# Tuning a minibinder against a DUF6948 domain-containing protein

Target, possibly one domain of the full protein: MEERICINGIEYERVKPVGELPYVIARTYSAGVFAGYLKERNGKEGTLLNARRIWYWDGAASLSQLAMEGTSKPTNCKFPIAVEQVVLTEIVEVLTVTRAGKKSIEEVPVWKK

Starting minibinder, 63 residues: QSPEEQNRLIDEAFERYSDDPAFQAAFNREQNRPIDEGIGGGRDNPELRRRYAEFAERFAASQ

Co-folded model of the target and the binder:
């Protein structure tokens, strides 16, 4: 939905509210695996918002299971703190994550020292 | 080498080297082959656990 605002009699278009972006797992050739909101993708390049690196995961047999069901062993995973945005190159696959998968992934404790 | 020892090697490597850019790059490359081969998860998959434990030892030996 586009919204317009009027300032001093001049109409402007608001930057569109970010609609609900798909939550995905993106695997890259050399930068690892991330989960986040897919803002855009162009060929092998993409931008994820509120992205968590899936550095080491347990409690799921595959990225597909992680995407669809999440992890049964969140405390065994090593997911660093989320970043606001990551720009990825050489994306090799993107998996759409379910609501259950997203909830599980987001609840994994932050891996930090 | 027991499953417990393999898990310890993996965890110790992450504790010790996780902030090292060389470790980060090496591990990111290491994980792609198992994923492509359908060998996933973590310590629940014996073959993946073995591969990552061996990787941890190789990385430590190269330091």
């Amino acid at each position: 939905m586009e919204e317009r605002i009027c300032i001093n009699g001049i109409e402007y278009e608001r930057v569109k509210p970010v609609g609900e972006l798909p939550y995905v797992i993106a695997r890259t050739y050399s930068a690892g695996v991330f989960a986040g909101y897919l803002k855009e993708r162009n060929g092998k390049e993409g931008t994820l918002l509120n992205a968590r690196r899936i550095w080491y995961w347990d409690g799921a047999a595959s990225l597909s299971q992680l995407a669809m069901e999440g992890t049964s062993k969140p405390t065994n995973c090593k997911f660093p703190i989320a970043v606001e945005q990551v720009v990825l190159t050489e994306i090799v696959e993107v998996l759409t994550v379910t609501r259950a998968g997203k909830k599980s992934i987001e609840e994994v404790p932050v891996w930090k020292k | 080498q027991s499953p417990e020892e393999q898990n310890r090697l993996i965890d110790e490597a992450f504790e010790r080297y996780s902030d090292d850019p060389a470790f980060q790059a090496a591990f990111n490359r290491e994980q792609n082959r198992p994923i492509d081969e359908g060998i996933g998860g973590g310590r629940d998959n014996p073959e993946l656990r073995r591969r990552y434990a061996e990787f941890a030892e190789r990385f430590a030996a190269s330091q």

The site is built largely from target loops. An aromatic stretch, Trp55, Tyr56 and Trp57, offers packing surface and backbone hydrogen bonds, while the target's Arg27, Lys73, Lys78 and Lys113 pair with binder aspartates. The binder meets it with three helices and their connecting loops. All structures and effects on binding here come from computation, not experiment.

Each step mutates the best design so far, which I call the parent sequence.

## Helix 2 and its neighbours

Step 1 combines p.Gln31Arg and p.Asp36Glu, which confer diminished predicted binding relative to the starting design. In the parent, Gln31 hydrogen-bonds to the backbone of target Trp55, and Asp36 forms a salt bridge with target Arg27. The variant cannot be placed reliably. Both replacements are longer and may overshoot those partners, but their effects cannot be separated.

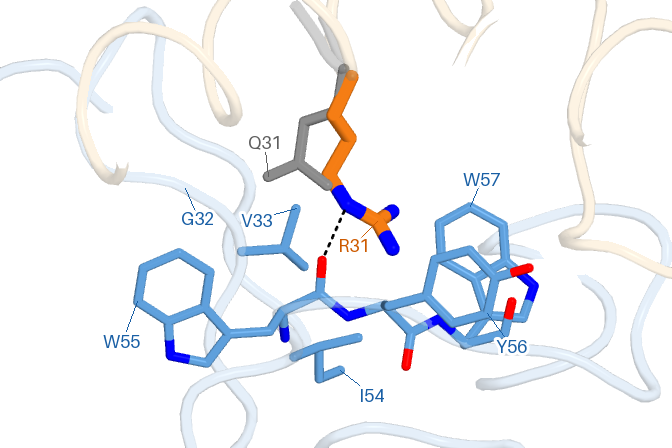
Position 31 in p.Gln31Arg near target Ile54, Trp55 and Trp57, with the old side chain gray, the new one orange and target residues blue. Throughout, dashed lines are the polar contacts of just the one model drawn; a bond that most other predictions lack is treated as absent in the text.

Step 2 is p.Phe27Tyr, and predicted affinity improves. The ring still lies against target Trp55 and now also hydrogen-bonds to its backbone, so the added hydroxyl probably supplies a polar anchor without sacrificing packing. Binder Gly40 also gains a backbone bond to target Ala61. Tyr27 carries forward.

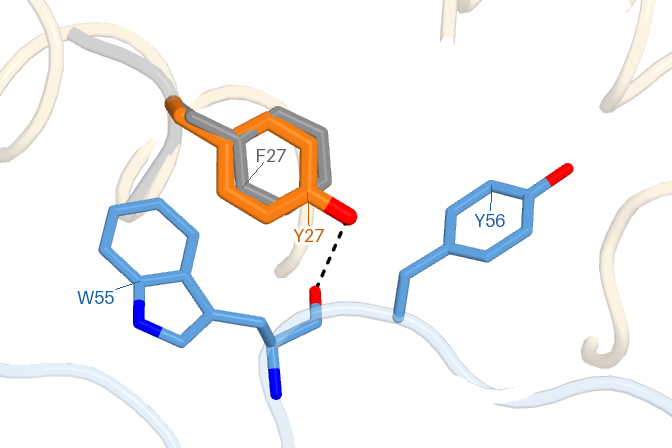
The p.Phe27Tyr mutation beside target Trp55 and Tyr56.

If p.Pro3Ala and p.Ala25Leu are engineered in, as in step 3, the target is expected to find the binder a tighter partner. Position 3 has no stable contact either way, and Leu25 only grazes target Ser30. Binder Arg29 settles against that serine, while some contacts with target Tyr56, Trp57 and Asp58 disappear. This does not clearly explain the gain. Both mutations are kept.

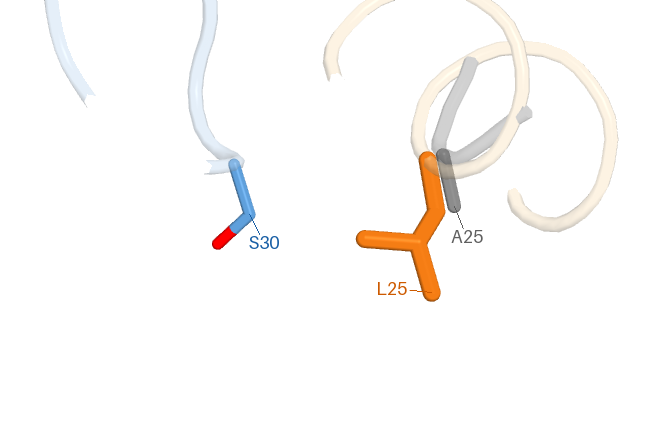
The p.Ala25Leu mutation beside target Ser30.

In step 4, the variant with p.Asn32Ser and p.Pro34Leu looks like a far better binder than the parent sequence in the model. Ser32 keeps a hydrogen bond to target Arg27 but gives up asparagine's bonds to the backbone of target Thr28 and Tyr29. Position 34 makes no lasting contact before or after. Removing a proline may help helix 2 form, although neither mutation can be credited alone. Both carry forward.

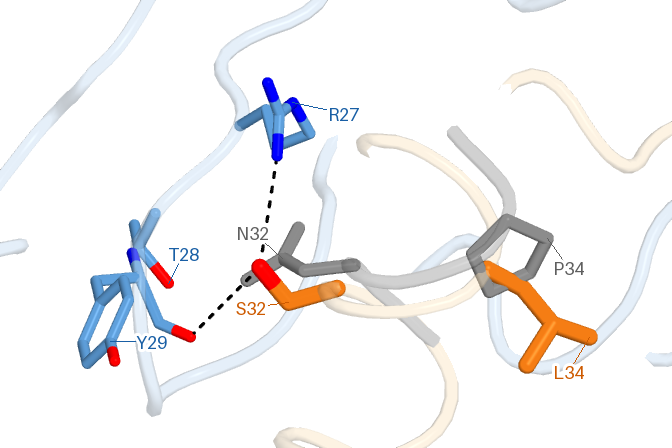
The p.Asn32Ser and p.Pro34Leu mutations with target Arg27, Thr28 and Tyr29.

## Contacts across the three helices

Judged against the parent sequence, step 5's p.Tyr27Pro and p.Tyr52Glu confer greatly diminished predicted binding. The two tyrosines rest on target Trp55 and Tyr56 respectively, and without them no dependable binding mode emerges. Lost aromatic packing and a proline within helix 2 are both plausible causes.

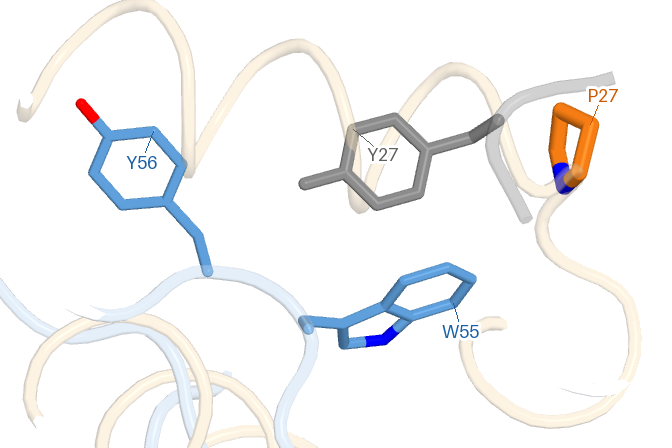
The p.Tyr27Pro mutation, overlaid on the parent's pose, with target Trp55 and Tyr56.

Step 6 is p.Asp11Leu, and computed affinity worsens sharply. Asp11 forms a salt bridge with target Lys78, whereas leucine finds no consistent partner. That suggests the charge pair matters for holding helix 1 against the target.

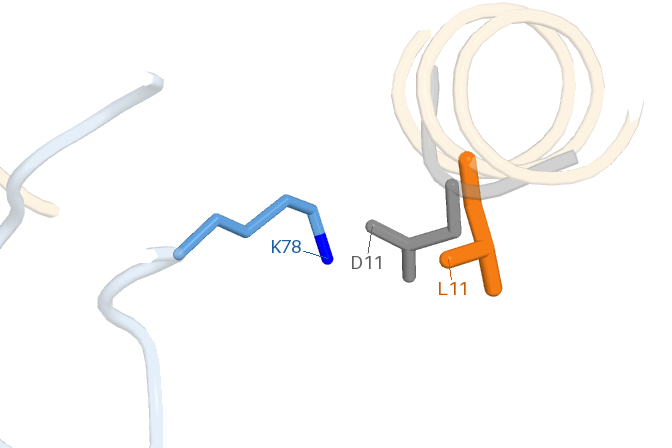
The p.Asp11Leu mutation beside target Lys78.

With p.Ser32Val in step 7, the target is predicted to find the binder a much looser partner. Valine lacks the hydroxyl that bonds to target Arg27, and its β-branched side chain may sit poorly in this helix. The variant's placement is uncertain, so both explanations are inferences.

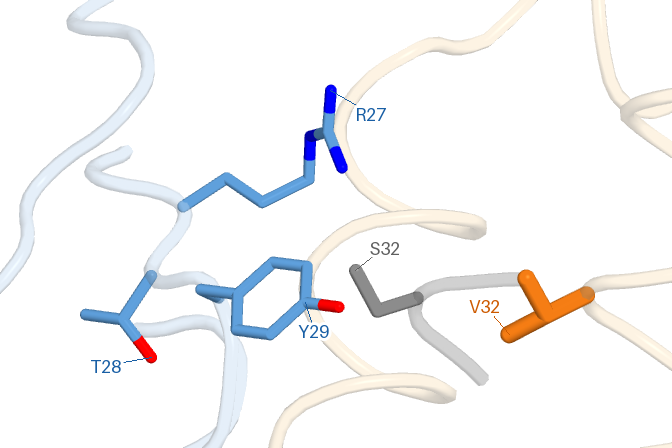
The p.Ser32Val mutation, overlaid on the parent's pose, with target Arg27, Thr28 and Tyr29.

The p.Tyr52Ile variant of step 8 is modelled as a worse binder than the parent sequence. Isoleucine still touches target Tyr56, but binder Leu48 no longer does. A broad aromatic ring probably covers that tyrosine better than a compact aliphatic group.

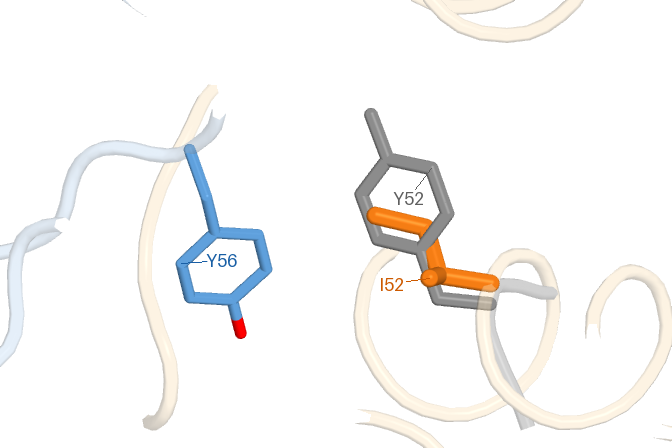
The p.Tyr52Ile mutation beside target Tyr56.

## The glycine-rich loop and the face of helix 2

Step 9 introduces p.Gly40Thr, and the predicted hold on the target is firmer than the parent's. Glycine only brushes target Ala61, while threonine hydrogen-bonds to that residue's backbone and nestles against target Trp57. Having both a hydroxyl and a methyl group seems to suit this mixed surface. Thr40 joins the parent sequence.

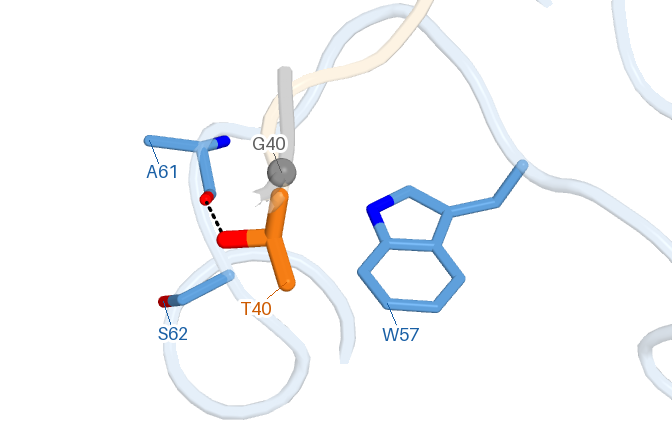
The p.Gly40Thr mutation with target Trp57, Ala61 and Ser62.

Step 10 pairs p.Arg8Ala with p.Ser32Val, conferring much weaker predicted binding. Arg8 has no regular partner on the target, but Ser32 now bonds to target Arg27 and the Thr28 backbone and lies against target Tyr29. The variant has no trustworthy pose. Since valine alone does similar damage in step 7, it is the likelier cause.

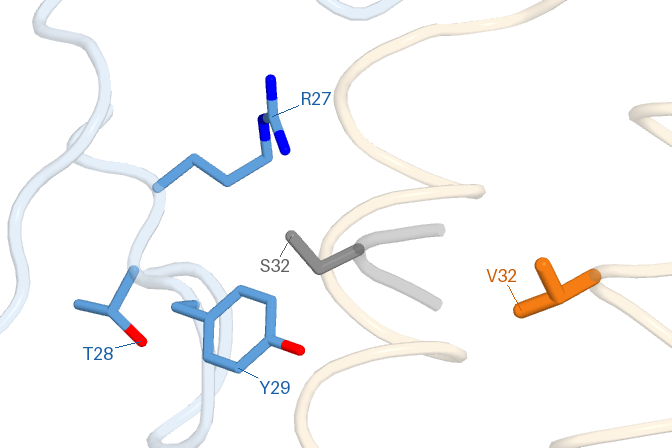
The p.Ser32Val mutation superimposed on the parent's pose, near target Arg27, Thr28 and Tyr29.

Step 11 is p.Gln31Tyr, and predicted affinity falls steeply. Glutamine bonds to the backbone of both target Ile54 and Trp55. Tyrosine keeps only the first bond while spreading over target Val33, Ile54, Trp55 and Trp57, and binder Arg43 loses its grip on target Asp58. Extra packing apparently cannot replace well-placed hydrogen bonds here.

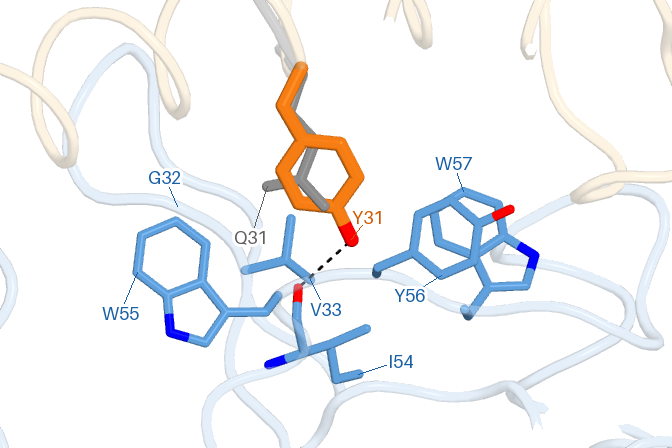
The p.Gln31Tyr mutation among target Val33, Ile54, Trp55 and Trp57.

If p.Ser32Tyr goes in at step 12, the target is expected to find an essentially unchanged partner. Tyrosine keeps the backbone-mediated bond to target Arg27 and trades serine's other hydrogen bonds for packing against target Arg27, Tyr29 and Val92. Binder Arg29 also engages target Tyr29. The exchange seems to balance, so bulk alone is no obstacle at this position. Ser32 stays.

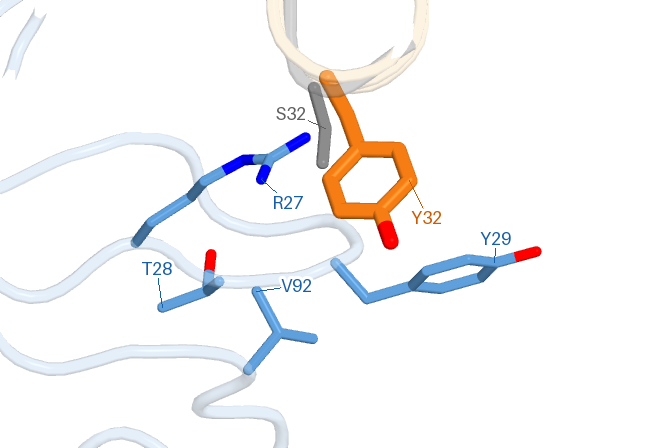
The p.Ser32Tyr mutation with target Arg27, Thr28, Tyr29 and Val92.

Step 13's variant, p.Gln6Arg with p.Ser32Asp, looks like a worse binder than the parent sequence in the prediction. Neither residue at position 6 engages the target consistently. Asp32 gains a salt bridge with target Arg27 but loses the bond to the target's Thr28 backbone. Binder Asp36 already pairs with that arginine, so a second carboxylate may not repay the cost of shedding water, though Arg6 could also contribute.

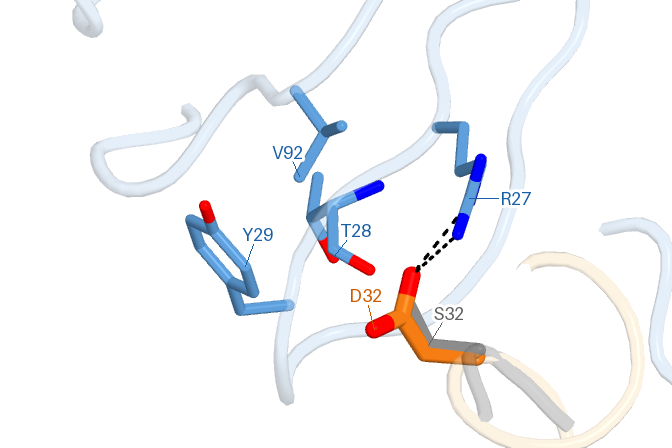
The p.Ser32Asp mutation with target Arg27, Thr28, Tyr29 and Val92.

## Around the target's aromatic loop

With p.Thr40Trp and p.Gly42Tyr in step 14, the modelled hold is far looser than the parent's. Trp40 still meets target Trp57 but lacks threonine's bond to target Ala61, which Tyr42 now leans on. Binder Arg43 also loses its backbone bond with target Tyr56. Two large rings may distort this loop, though either could be responsible.

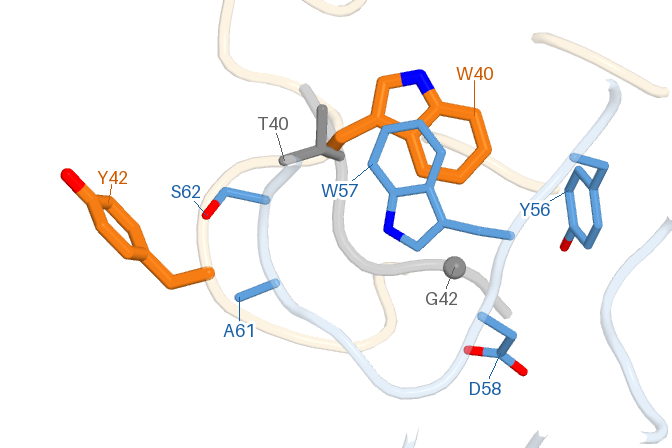
The p.Thr40Trp and p.Gly42Tyr mutations with target Tyr56, Trp57, Asp58 and Ala61.

In step 15, p.Gly41Arg confers greatly diminished computed binding. A backbone-to-backbone hydrogen bond with target Ala61 gives way to simple packing, and binder Ser32 loses some of its contact with target Arg27 and Tyr29. Glycine probably allows a loop shape that arginine cannot easily adopt.

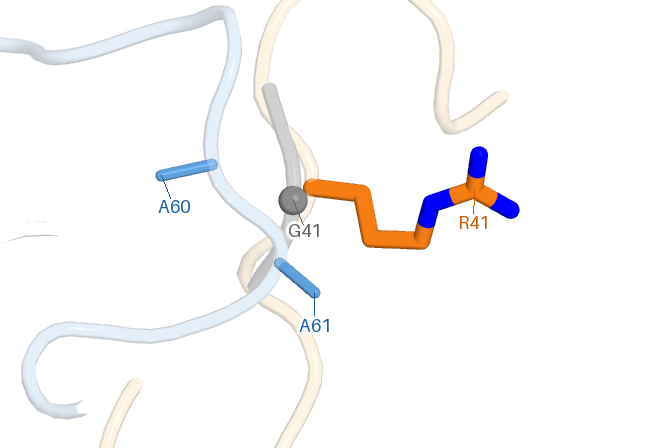
The p.Gly41Arg mutation beside target Ala60 and Ala61.

Step 16 is p.Tyr27Val, and predicted affinity is much worse. Valine still touches target Trp55 but cannot reproduce the hydroxyl's bond to its backbone, and binder Asn28 and Arg29 let go of target Ser30. Together with step 2, this suggests that tyrosine's reach and hydroxyl both matter.

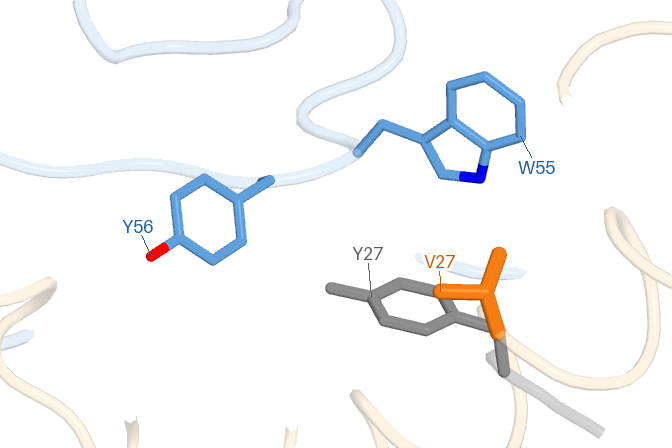
The p.Tyr27Val mutation beside target Trp55 and Tyr56.

Given p.Arg16Pro and p.Arg43His in step 17, the target is predicted to find a looser partner. His43 preserves the backbone bonds with target Tyr56 and Asp58, adds a hydrogen bond to that tyrosine and removes a positive charge near target Lys78. Position 16 loses its faint contact with target Lys113, however, and neighbouring Phe14 and Glu15 lose contacts with target Lys78, Trp111 and Lys113. Proline may be disturbing helix 1, and histidine's own effect remains unknown.

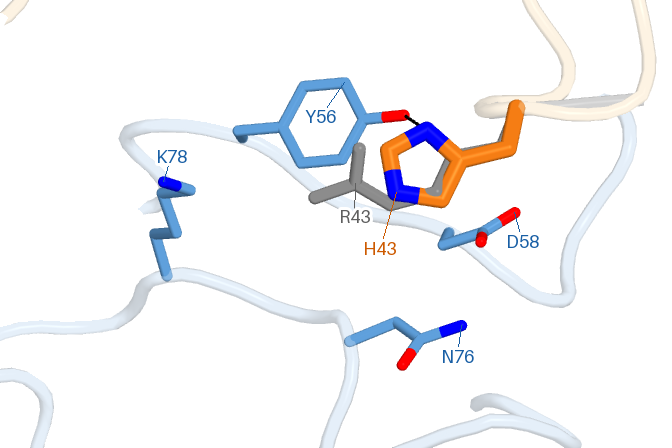
The p.Arg43His mutation with target Tyr56, Asp58, Asn76 and Lys78.

## The whole interface

The best design is the one from step 9, predicted to bind far better than the start and modelled with a confident interface. It carries p.Pro3Ala, p.Ala25Leu, p.Phe27Tyr, p.Asn32Ser, p.Pro34Leu and p.Gly40Thr.

Final sequence: QSAEEQNRLIDEAFERYSDDPAFQLAYNREQSRLIDEGITGGRDNPELRRRYAEFAERFAASQ

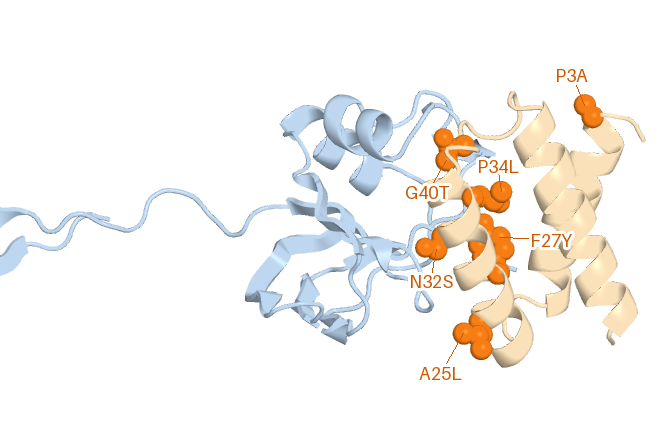
The final complex, with the target pale blue, the binder pale orange and side chains that differ from the start as orange spheres.

The predictions favor a binder that packs against the target's aromatic loop while hydrogen-bonding to nearby target backbone. On the binder, that means tyrosine at 27, glutamine at 31, threonine at 40, glycine at 41 and an aromatic ring at 52. Position 32 accepts serine or tyrosine. Asp11 should keep its pairing with target Lys78. The model also retains salt bridges from binder Asp19, Asp36 and Asp44 and packing from Phe14 and Ile35, although none of these is tested alone.

The predictions argue against valine at 27 or 32, tyrosine at 31 and arginine at 41. Less certainly, because the mutations come in pairs, they disfavor aspartate at 32, prolines within helices and large rings in the glycine-rich loop. Added bulk is generally a poor trade here when it costs a hydrogen bond to the backbone around target Trp55 or Ala61.